Stepwise mutation of a minibinder against a SecYEG ancillary subunit

The target was the ancillary SecYEG translocon subunit from Plesiomonas.

Target sequence: MESVDIYTTEEQQLDAFRQWWKDNGRAVIIGAVLGLGGLYGWRYWQSHQHNNYTAMSTQYEQVLTGLNTVADGSKAADSTQAQAVDKQAQAFIDAHPDTSYGVFTALELSKAQIEQGNYAAAAKQLEWALANTQDATLTPVITLRLARVQQQLGQSDNALATLDKITSAAWKPQALALRGDILLSKHDLAGAKAAYTQAMTDGANPTLQGMLQMKLNDLSN

Starting binder sequence: HDLLADWMAVLFRAEELANRINDGDADDDDREQLRIALRELVAIKQEMIRFYGPPGARMLVDLSTDT

Predicted starting complex, target first:
């Protein structure tokens, strides 16, 4: 019985690790890449950007630290402090509207506002970010985030119109998945199934495919 | 050019290869392709740092996981 017990215990540990990996594997890959490349990127950045970015990047990091501290600390007890940090972030955005740092701060502020449950303020920040960037890398991601916030505000038709603006093939699967969720909330089961199916066909990543399959299975019953 | 889309495409490939390793289905070619994908991810991250700085590269990576 010892060999059976040892084999059974080892199989249970392997199954637990496999499940953990399915839940966390993306983060592990990202962490390994950041760890492997961090020293090269830091040394290159430090040598080429030190004089040009010191004051602005210091201000940005102070604002970001404030936003992250409020997000982690207390939600109910420090609402005055959260408002002060939000005002600091807004002041930085207003001072740097033509830089990537202004747009990045607006995105961080919107994330903090979502975590506070302030979806109306988050939508305003994301709308500002879209109006103030023409960067093809940022636009689809900001648009997806805006559509999610619009859904939280109960603005389903606005969210669908926002998603229709995403033309990038790389972001279509995520856009279609969210479209399906919105259509389901409107009780359009056929539209939701079509959107989820198209997202899987368009090359959703493994995590998204697993989630879409579960959503489709739920609707087929 | 969409650096975040490139990052997501290579990340997707790395995830598939890593899942095959985790499932016990990987061969030596799969392990080599994973090493290549990880090197490509590092290269894309360095381009993000060149265009947006280290804080901007961190923001783009966070966006890829939060969407």
């Amino acid at each position: 019985m010892e060999s059976v017990d040892i084999y059974t215990t080892e199989e249970q540990q392997l199954d637990a690790f496999r499940q953990w990996w399915k839940d966390n594997g993306r983060a592990v890959i990202i962490g390994a890449v950041l760890g492997l490349g961090g020293l090269y990127g830091w040394r290159y950045w430090q040598s080429h950007q030190h004089n040009n970015y010191t004051a602005m990047s210091t201000q940005y990091e102070q604002v970001l630290t404030g936003l992250n501290t409020v997000a982690d600390g207390s939600k109910a007890a420090d609402s005055t402090q959260a408002q002060a940090v939000d005002k600091q972030a807004q002041a930085f955005i207003d001072a740097h509207p033509d830089t990537s740092y202004g747009v990045f701060t607006a995105l961080e502020l919107s994330k903090a506002q979502i975590e506070q449950g302030n979806y109306a303020a988050a939508a305003k920040q994301l709308e500002w970010a879209l109006a103030n960037t023409q960067d093809a890398t940022l636009t689809p991601v900001i648009t997806l985030r805006l559509a999610r916030v619009q859904q939280q505000l109960g603005q389903s038709d606005n969210a669908l119109a926002t998603l229709d603006k995403i033309t990038s093939a790389a972001w279509k699967p995520q856009a279609l998945a969210l479209r399906g969720d919105i259509l389901l909330s409107k009780h359009d089961l056929a539209g939701a199934k079509a959107a989820y199916t198209q997202a899987m066909t368009d090359g959703a990543n493994p995590t998204l495919q697993g989630m879409l399959q579960m959503k489709l299975n739920d609707l087929s019953n | 050019h969409d650096l975040l889309a490139d990052w997501m495409a290579v990340l997707f490939r790395a995830e598939e290869l890593a899942n095959r390793i985790n499932d016990g289905d990987a061969d030596d070619d799969d392990r080599e392709q994973l090493r290549i994908a990880l090197r490509e991810l590092v290269a894309i991250k360095q381009e993000m740092i060149r265009f947006y700085g280290p804080p901007g590269a961190r923001m783009l990576v966070d966006l890829s996981t939060d969407t």

Every structure and outcome described here came from computational prediction, and none was measured in a laboratory.

The first step made the mutation N22V in the binder's first helix, where Asn22 rested against Arg18 and Trp21 of the target. The variant was predicted to bind more tightly and became the working design. Val22 kept both neighbours, reached target Phe17 as well, and formed a backbone hydrogen bond with Arg18. A small nonpolar side chain probably suited this aromatic patch better than a polar amide did.

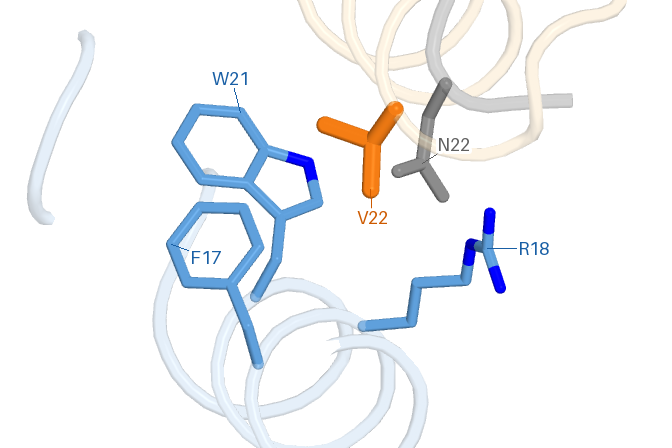
N22V beside target Phe17, Arg18 and Trp21, with the old side chain in gray, the new one in orange and the target's residues in blue. The close-ups each come from a single predicted structure, whose polar contacts are dashed; only those that persist from model to model count as bonds in the text.

Next came F12D, also in the first helix. Binder Phe12 lay against target Arg26 and Asn205. This mutation was predicted to strengthen binding and was carried forward. Asp12 stayed in contact with Asn205 and formed a salt bridge with Arg26. With a charged residue and a polar one as neighbours, the site apparently gained more from a complementary charge than from a large hydrophobic ring.

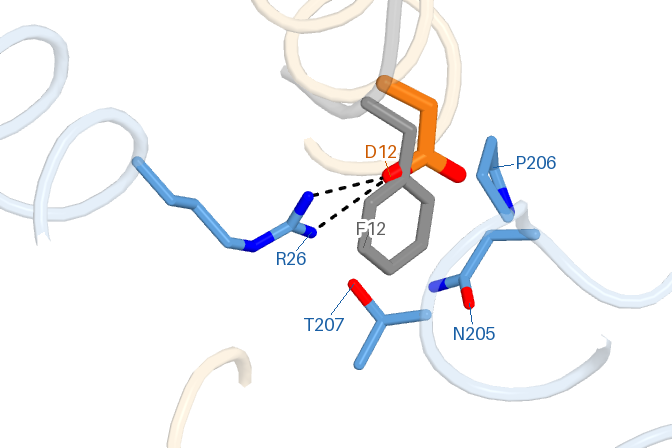
F12D with target Arg26, Asn205, Pro206 and Thr207.

The third step, A5R, replaced a first-helix alanine that only grazed target Ala170 and Trp171. By the score the variant was far inferior, and the working design stayed as it was. The prediction offered no reliable bound arrangement, so no new contacts could be read from it. One possibility is that a long, charged side chain could not fit where a methyl group had sat.

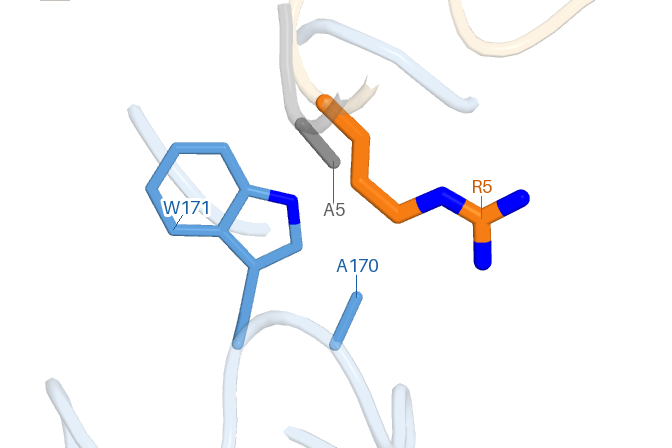
A5R with target Ala170 and Trp171.

K45Y/T65E changed two helices at once. In the binder's second helix, Lys45 touched target Val33, Leu34 and Gly37 and hydrogen-bonded to the backbone of Val33. In the third, Thr65 made only marginal contact with target Ile30. The pair was predicted to bind better, and both mutations entered the working design. Tyr45 lay over target Leu34, Gly37 and Gly38, while Glu65 met Ile30 and formed a salt bridge with target Arg26. Glycines leave a flat stretch on a helix that an aromatic ring can cover, and an acid complements arginine. Either could have helped, but the step did not separate their effects.

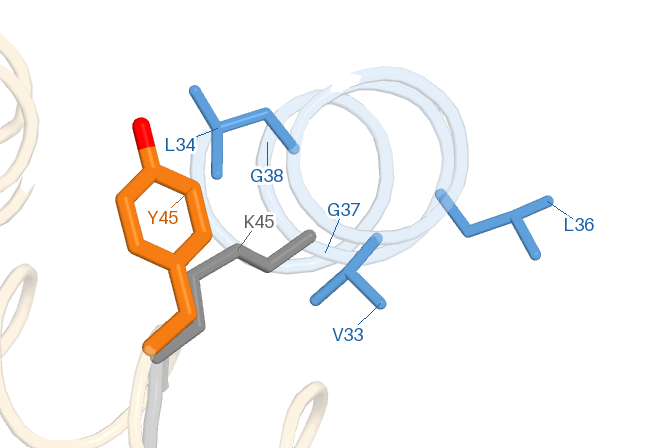
K45Y with target Val33, Leu34, Leu36, Gly37 and Gly38.

The fifth step was I49V/F51K, both in the second helix. Binder Ile49 sat against target Gly41, and Phe51 had no consistent partner on the target. This variant was superior by the score and replaced the working design. Val49 preserved the contact with Gly41, and Lys51 just reached target Asp135, a pairing that appeared as a salt bridge in later models of the working design. Trading an unused hydrophobic ring for a positive charge near an acid may have been useful, although a contribution from the smaller residue at position 49 could not be excluded.

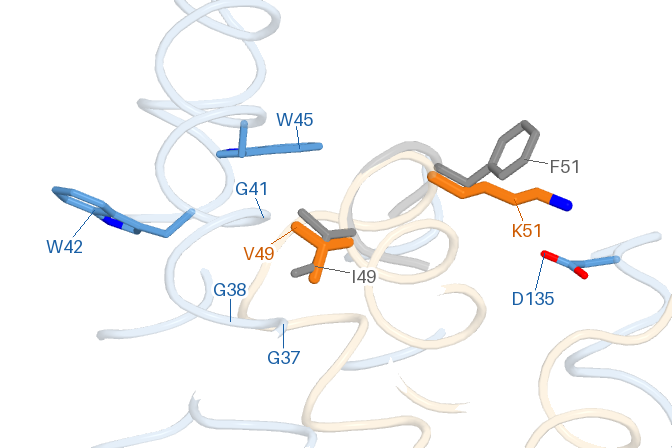
I49V/F51K with target Gly37, Gly38, Gly41, Trp42, Trp45 and Asp135.

E65P returned to the third helix, where binder Glu65 touched target Ile30 and paired with the charge of target Arg26. The proline variant was predicted to bind more weakly, so glutamate was retained. Pro65 held no lasting contact with the target, and binder Gln46 lost touch with target Tyr40. The missing salt bridge was a likely cause. Proline also lacks the backbone amide hydrogen used in helical hydrogen bonding, so it may have unsettled the end of the helix.

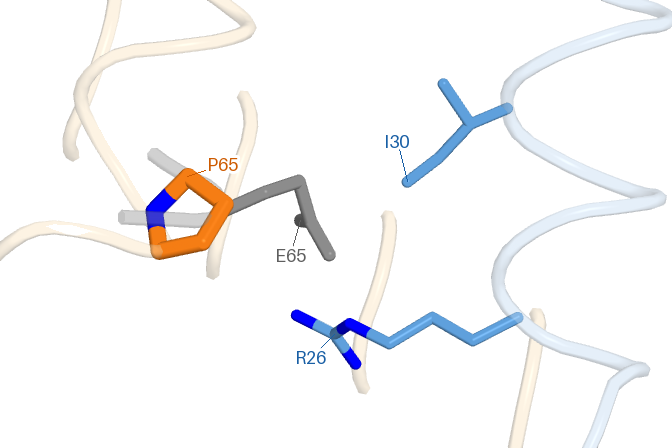
E65P with target Arg26 and Ile30.

In the seventh step, V42Y altered a second-helix valine that leaned on target Val33. The mutation was predicted to weaken binding and was set aside. Tyr42 contacted target Leu36 and Gly37 instead of Val33. The ring may have been too large for the place that valine filled, and a salt bridge gained between binder Asp66 and target Arg145 did not make up the difference.

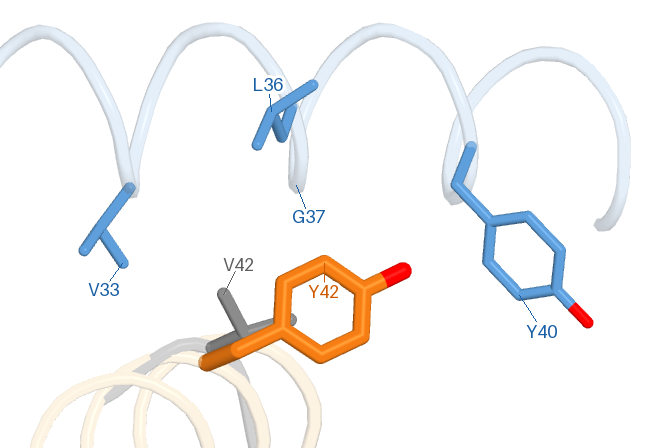
V42Y with target Val33, Leu36, Gly37 and Tyr40.

L3K changed the start of the first helix, where binder Leu3 made a backbone hydrogen bond with Thr137 in a target loop. The result was inferior by the score, and leucine stayed. Lys3 only brushed Thr137, and binder Leu60 shifted from that residue to target Leu138. Although lysine has the same backbone atoms as leucine, the hydrogen bond was gone, which suggested that the leucine side chain helped hold this end of the binder in position.

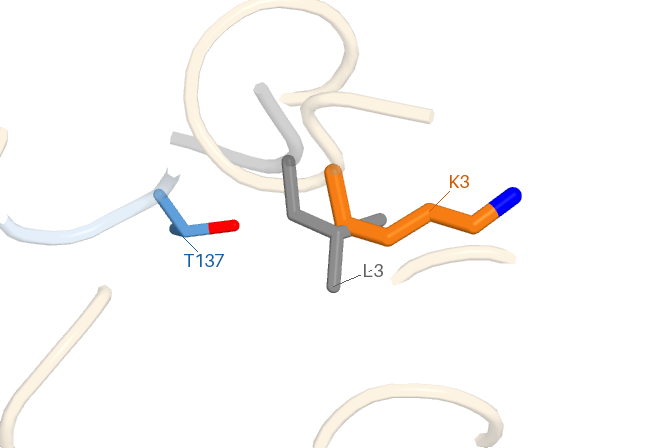
L3K with target Thr137.

The ninth step reversed a charge in the third helix with D62R. Binder Asp62 had made no sustained contact with the target. Tighter binding was predicted, and Arg62 joined the working design. It formed a salt bridge with target Glu108, despite lying near the like charge of target Lys111. Salt bridges also appeared from binder Arg58 to target Glu61 and from binder Asp66 to target Arg145, while binder Leu63 lost contact with target Val141. Arginine probably supplied both the reach and the charge needed to engage Glu108.

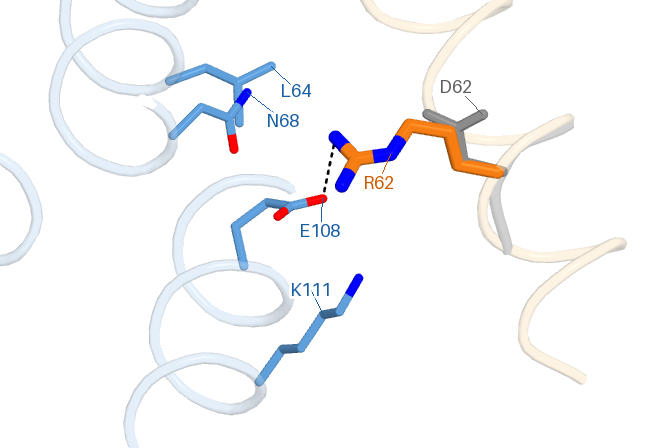
D62R with target Leu64, Asn68, Glu108 and Lys111.

D2I/R62Y then replaced two charged binder residues. Asp2, in the opening loop, hydrogen-bonded to target Trp171, and Arg62 was paired with target Glu108. The double mutant was predicted to bind worse, and neither mutation was kept. Ile2 found no stable partner. Tyr62 lay against target Lys111 and Arg145 and hydrogen-bonded to the latter, but the bridge to Glu108 was gone, as was the one from binder Lys51 to target Asp135. The lost polar contacts seemingly outweighed the new ones, though the cost could not be assigned to either mutation alone.

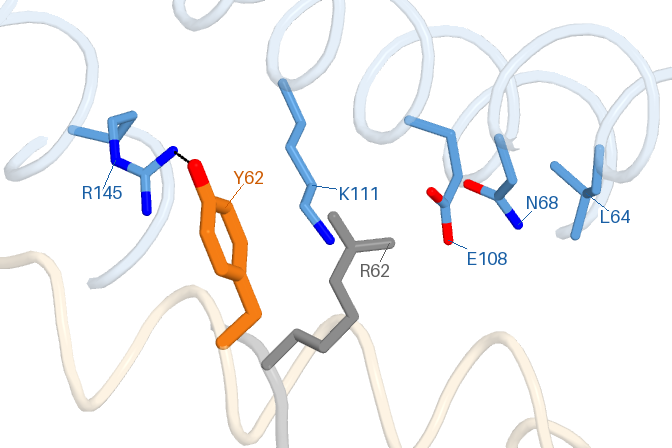
R62Y with target Leu64, Asn68, Glu108, Lys111 and Arg145.

The eleventh step, Y52F, removed a hydroxyl group from the second helix. Binder Tyr52 nestled against target Ser100 and Phe104, with a backbone hydrogen bond to target Tyr101 and a hydrogen bond to target Asp135. Binding was predicted to weaken, so the working design kept tyrosine. Phe52 preserved the ring contacts and the backbone bond, and it still touched Asp135 but no longer hydrogen-bonded to it. Binder His1, Leu3 and Leu60 also lost their contacts with target Thr137. The hydroxyl therefore appeared to help seat the binder against this target loop.

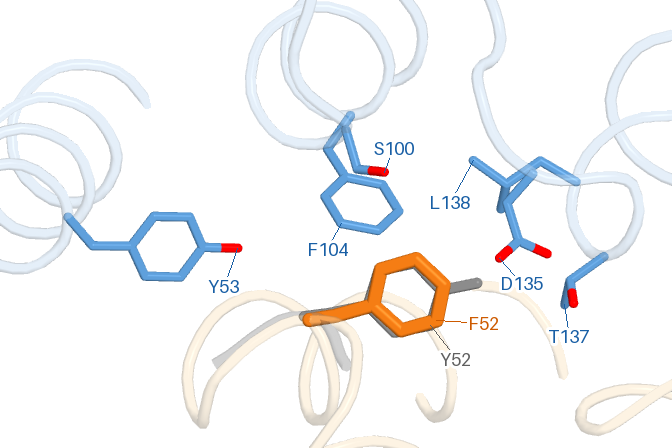
Y52F with target Ser100, Phe104, Asp135, Thr137 and Leu138.

N19I/Y52V combined another substitution of that tyrosine with one in the first helix, where binder Asn19 hydrogen-bonded to target Trp21. This variant was predicted to bind far more weakly and was dropped. Ile19 touched target Lys22 instead of bonding to Trp21, and Val52 kept only target Phe104 among the tyrosine's partners. The contacts with target Thr137 again disappeared. Losing the ring as well as the hydroxyl plausibly cost more than losing the hydroxyl alone, but the mutation at position 19 may have shared in the decline.

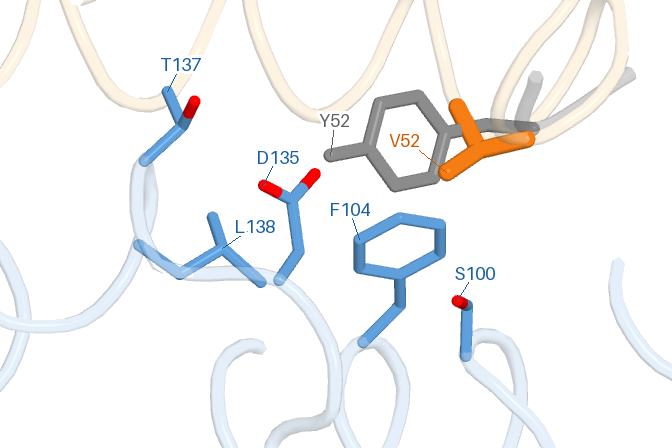
Y52V with target Ser100, Phe104, Asp135, Thr137 and Leu138.

The thirteenth step introduced P54W/L63E in the third helix. Binder Pro54 rested on target Trp42 and Trp45, and binder Leu63 on target Leu107. The pair was far inferior by the score and was not carried forward. Trp54 contacted target Gly38 and Gly41 in place of the tryptophans, and binder Val49 lost its own contact with Gly41. Glu63 left Leu107 for target Val141 and a salt bridge with target Arg145. The bulky ring may have disturbed the fit between helices, or the acid may have been poorly suited to a partly nonpolar site. In either case, a new salt bridge was no guarantee of a better prediction.

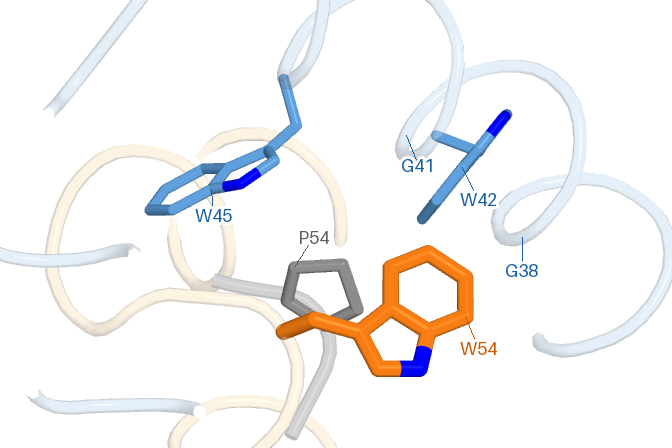
P54W with target Gly38, Gly41, Trp42 and Trp45.

L4Y followed, at a first-helix leucine in contact with target Val141 and Trp171. Much worse binding was predicted, and Leu4 remained. Tyr4 touched the same residues, so its own contacts did not explain the result. Nearby, however, binder His1 and Leu3 lost their backbone hydrogen bonds to target Thr137, and binder Trp7 parted from target Leu34. The larger side chain may have pushed the start of the helix out of place.

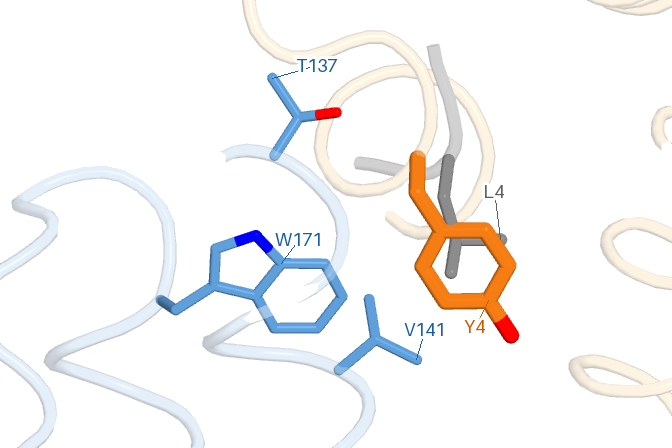
L4Y with target Thr137, Val141 and Trp171.

With V42I, the fifteenth step revisited the second-helix valine that lay against target Val33. Predicted binding was essentially unchanged, and the working design kept valine. Ile42 held on to Val33 and added target Leu36, with no evident benefit. Taken together with V42Y, this suggested that a branched aliphatic side chain on Val33 mattered more than reaching Leu36.

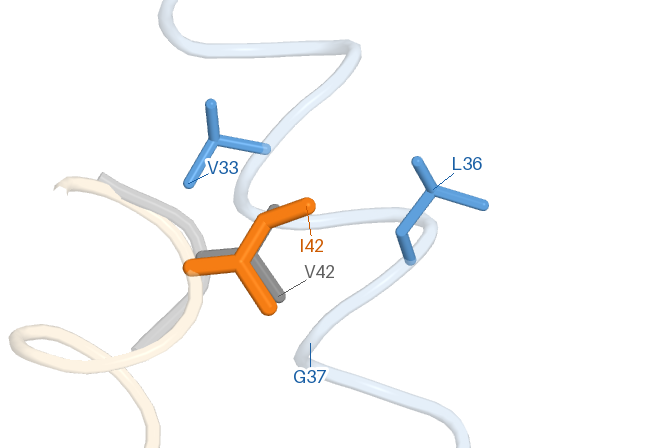
V42I with target Val33, Leu36 and Gly37.

The best design of the series was the working design from the ninth step, carrying F12D/N22V/K45Y/I49V/F51K/D62R/T65E. It was predicted to bind far better than the starting design, and its interface was modelled with confidence.

Final binder sequence: HDLLADWMAVLDRAEELANRIVDGDADDDDREQLRIALRELVAIYQEMVRKYGPPGARMLVRLSEDT

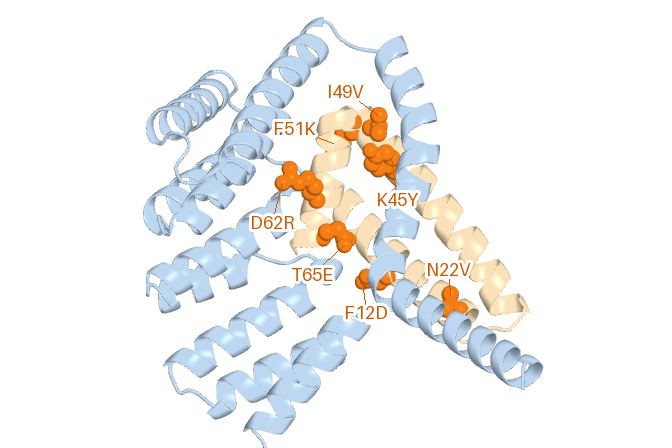
The whole final complex, with the target in pale blue, the binder in pale orange and the side chains that differ from the start as orange spheres.

Overall, the predictions favored a binder that matched the target's exposed charges: acids at binder positions 12 and 65 beside target Arg26, and arginine at 62 facing target Glu108. Along the target's N-terminal helical stretch they favored nonpolar side chains of modest size, with valine at binder position 22 against target Phe17 and Trp21, and valine or isoleucine at 42 against target Val33. Binder Tyr45 and Val49 over the target's glycines, and Lys51 beside target Asp135, also belonged to the best design, though each was tested only as part of a pair. Near the target loop holding Asp135 and Thr137, the predictions favored keeping binder Tyr52 with its hydroxyl, together with Leu3, Leu4 and the small Ala5.

They disfavored larger side chains such as tyrosine at binder positions 4 and 42 or arginine at 5, as well as lysine at 3, proline at 65 and the joint replacement of Pro54 and Leu63 by tryptophan and glutamate. Paired mutations that gave up the polar contacts of binder Asp2 and Arg62, or of Asn19 and Tyr52, also ranked lower, as did every variant seen to lose a backbone hydrogen bond to target Thr137.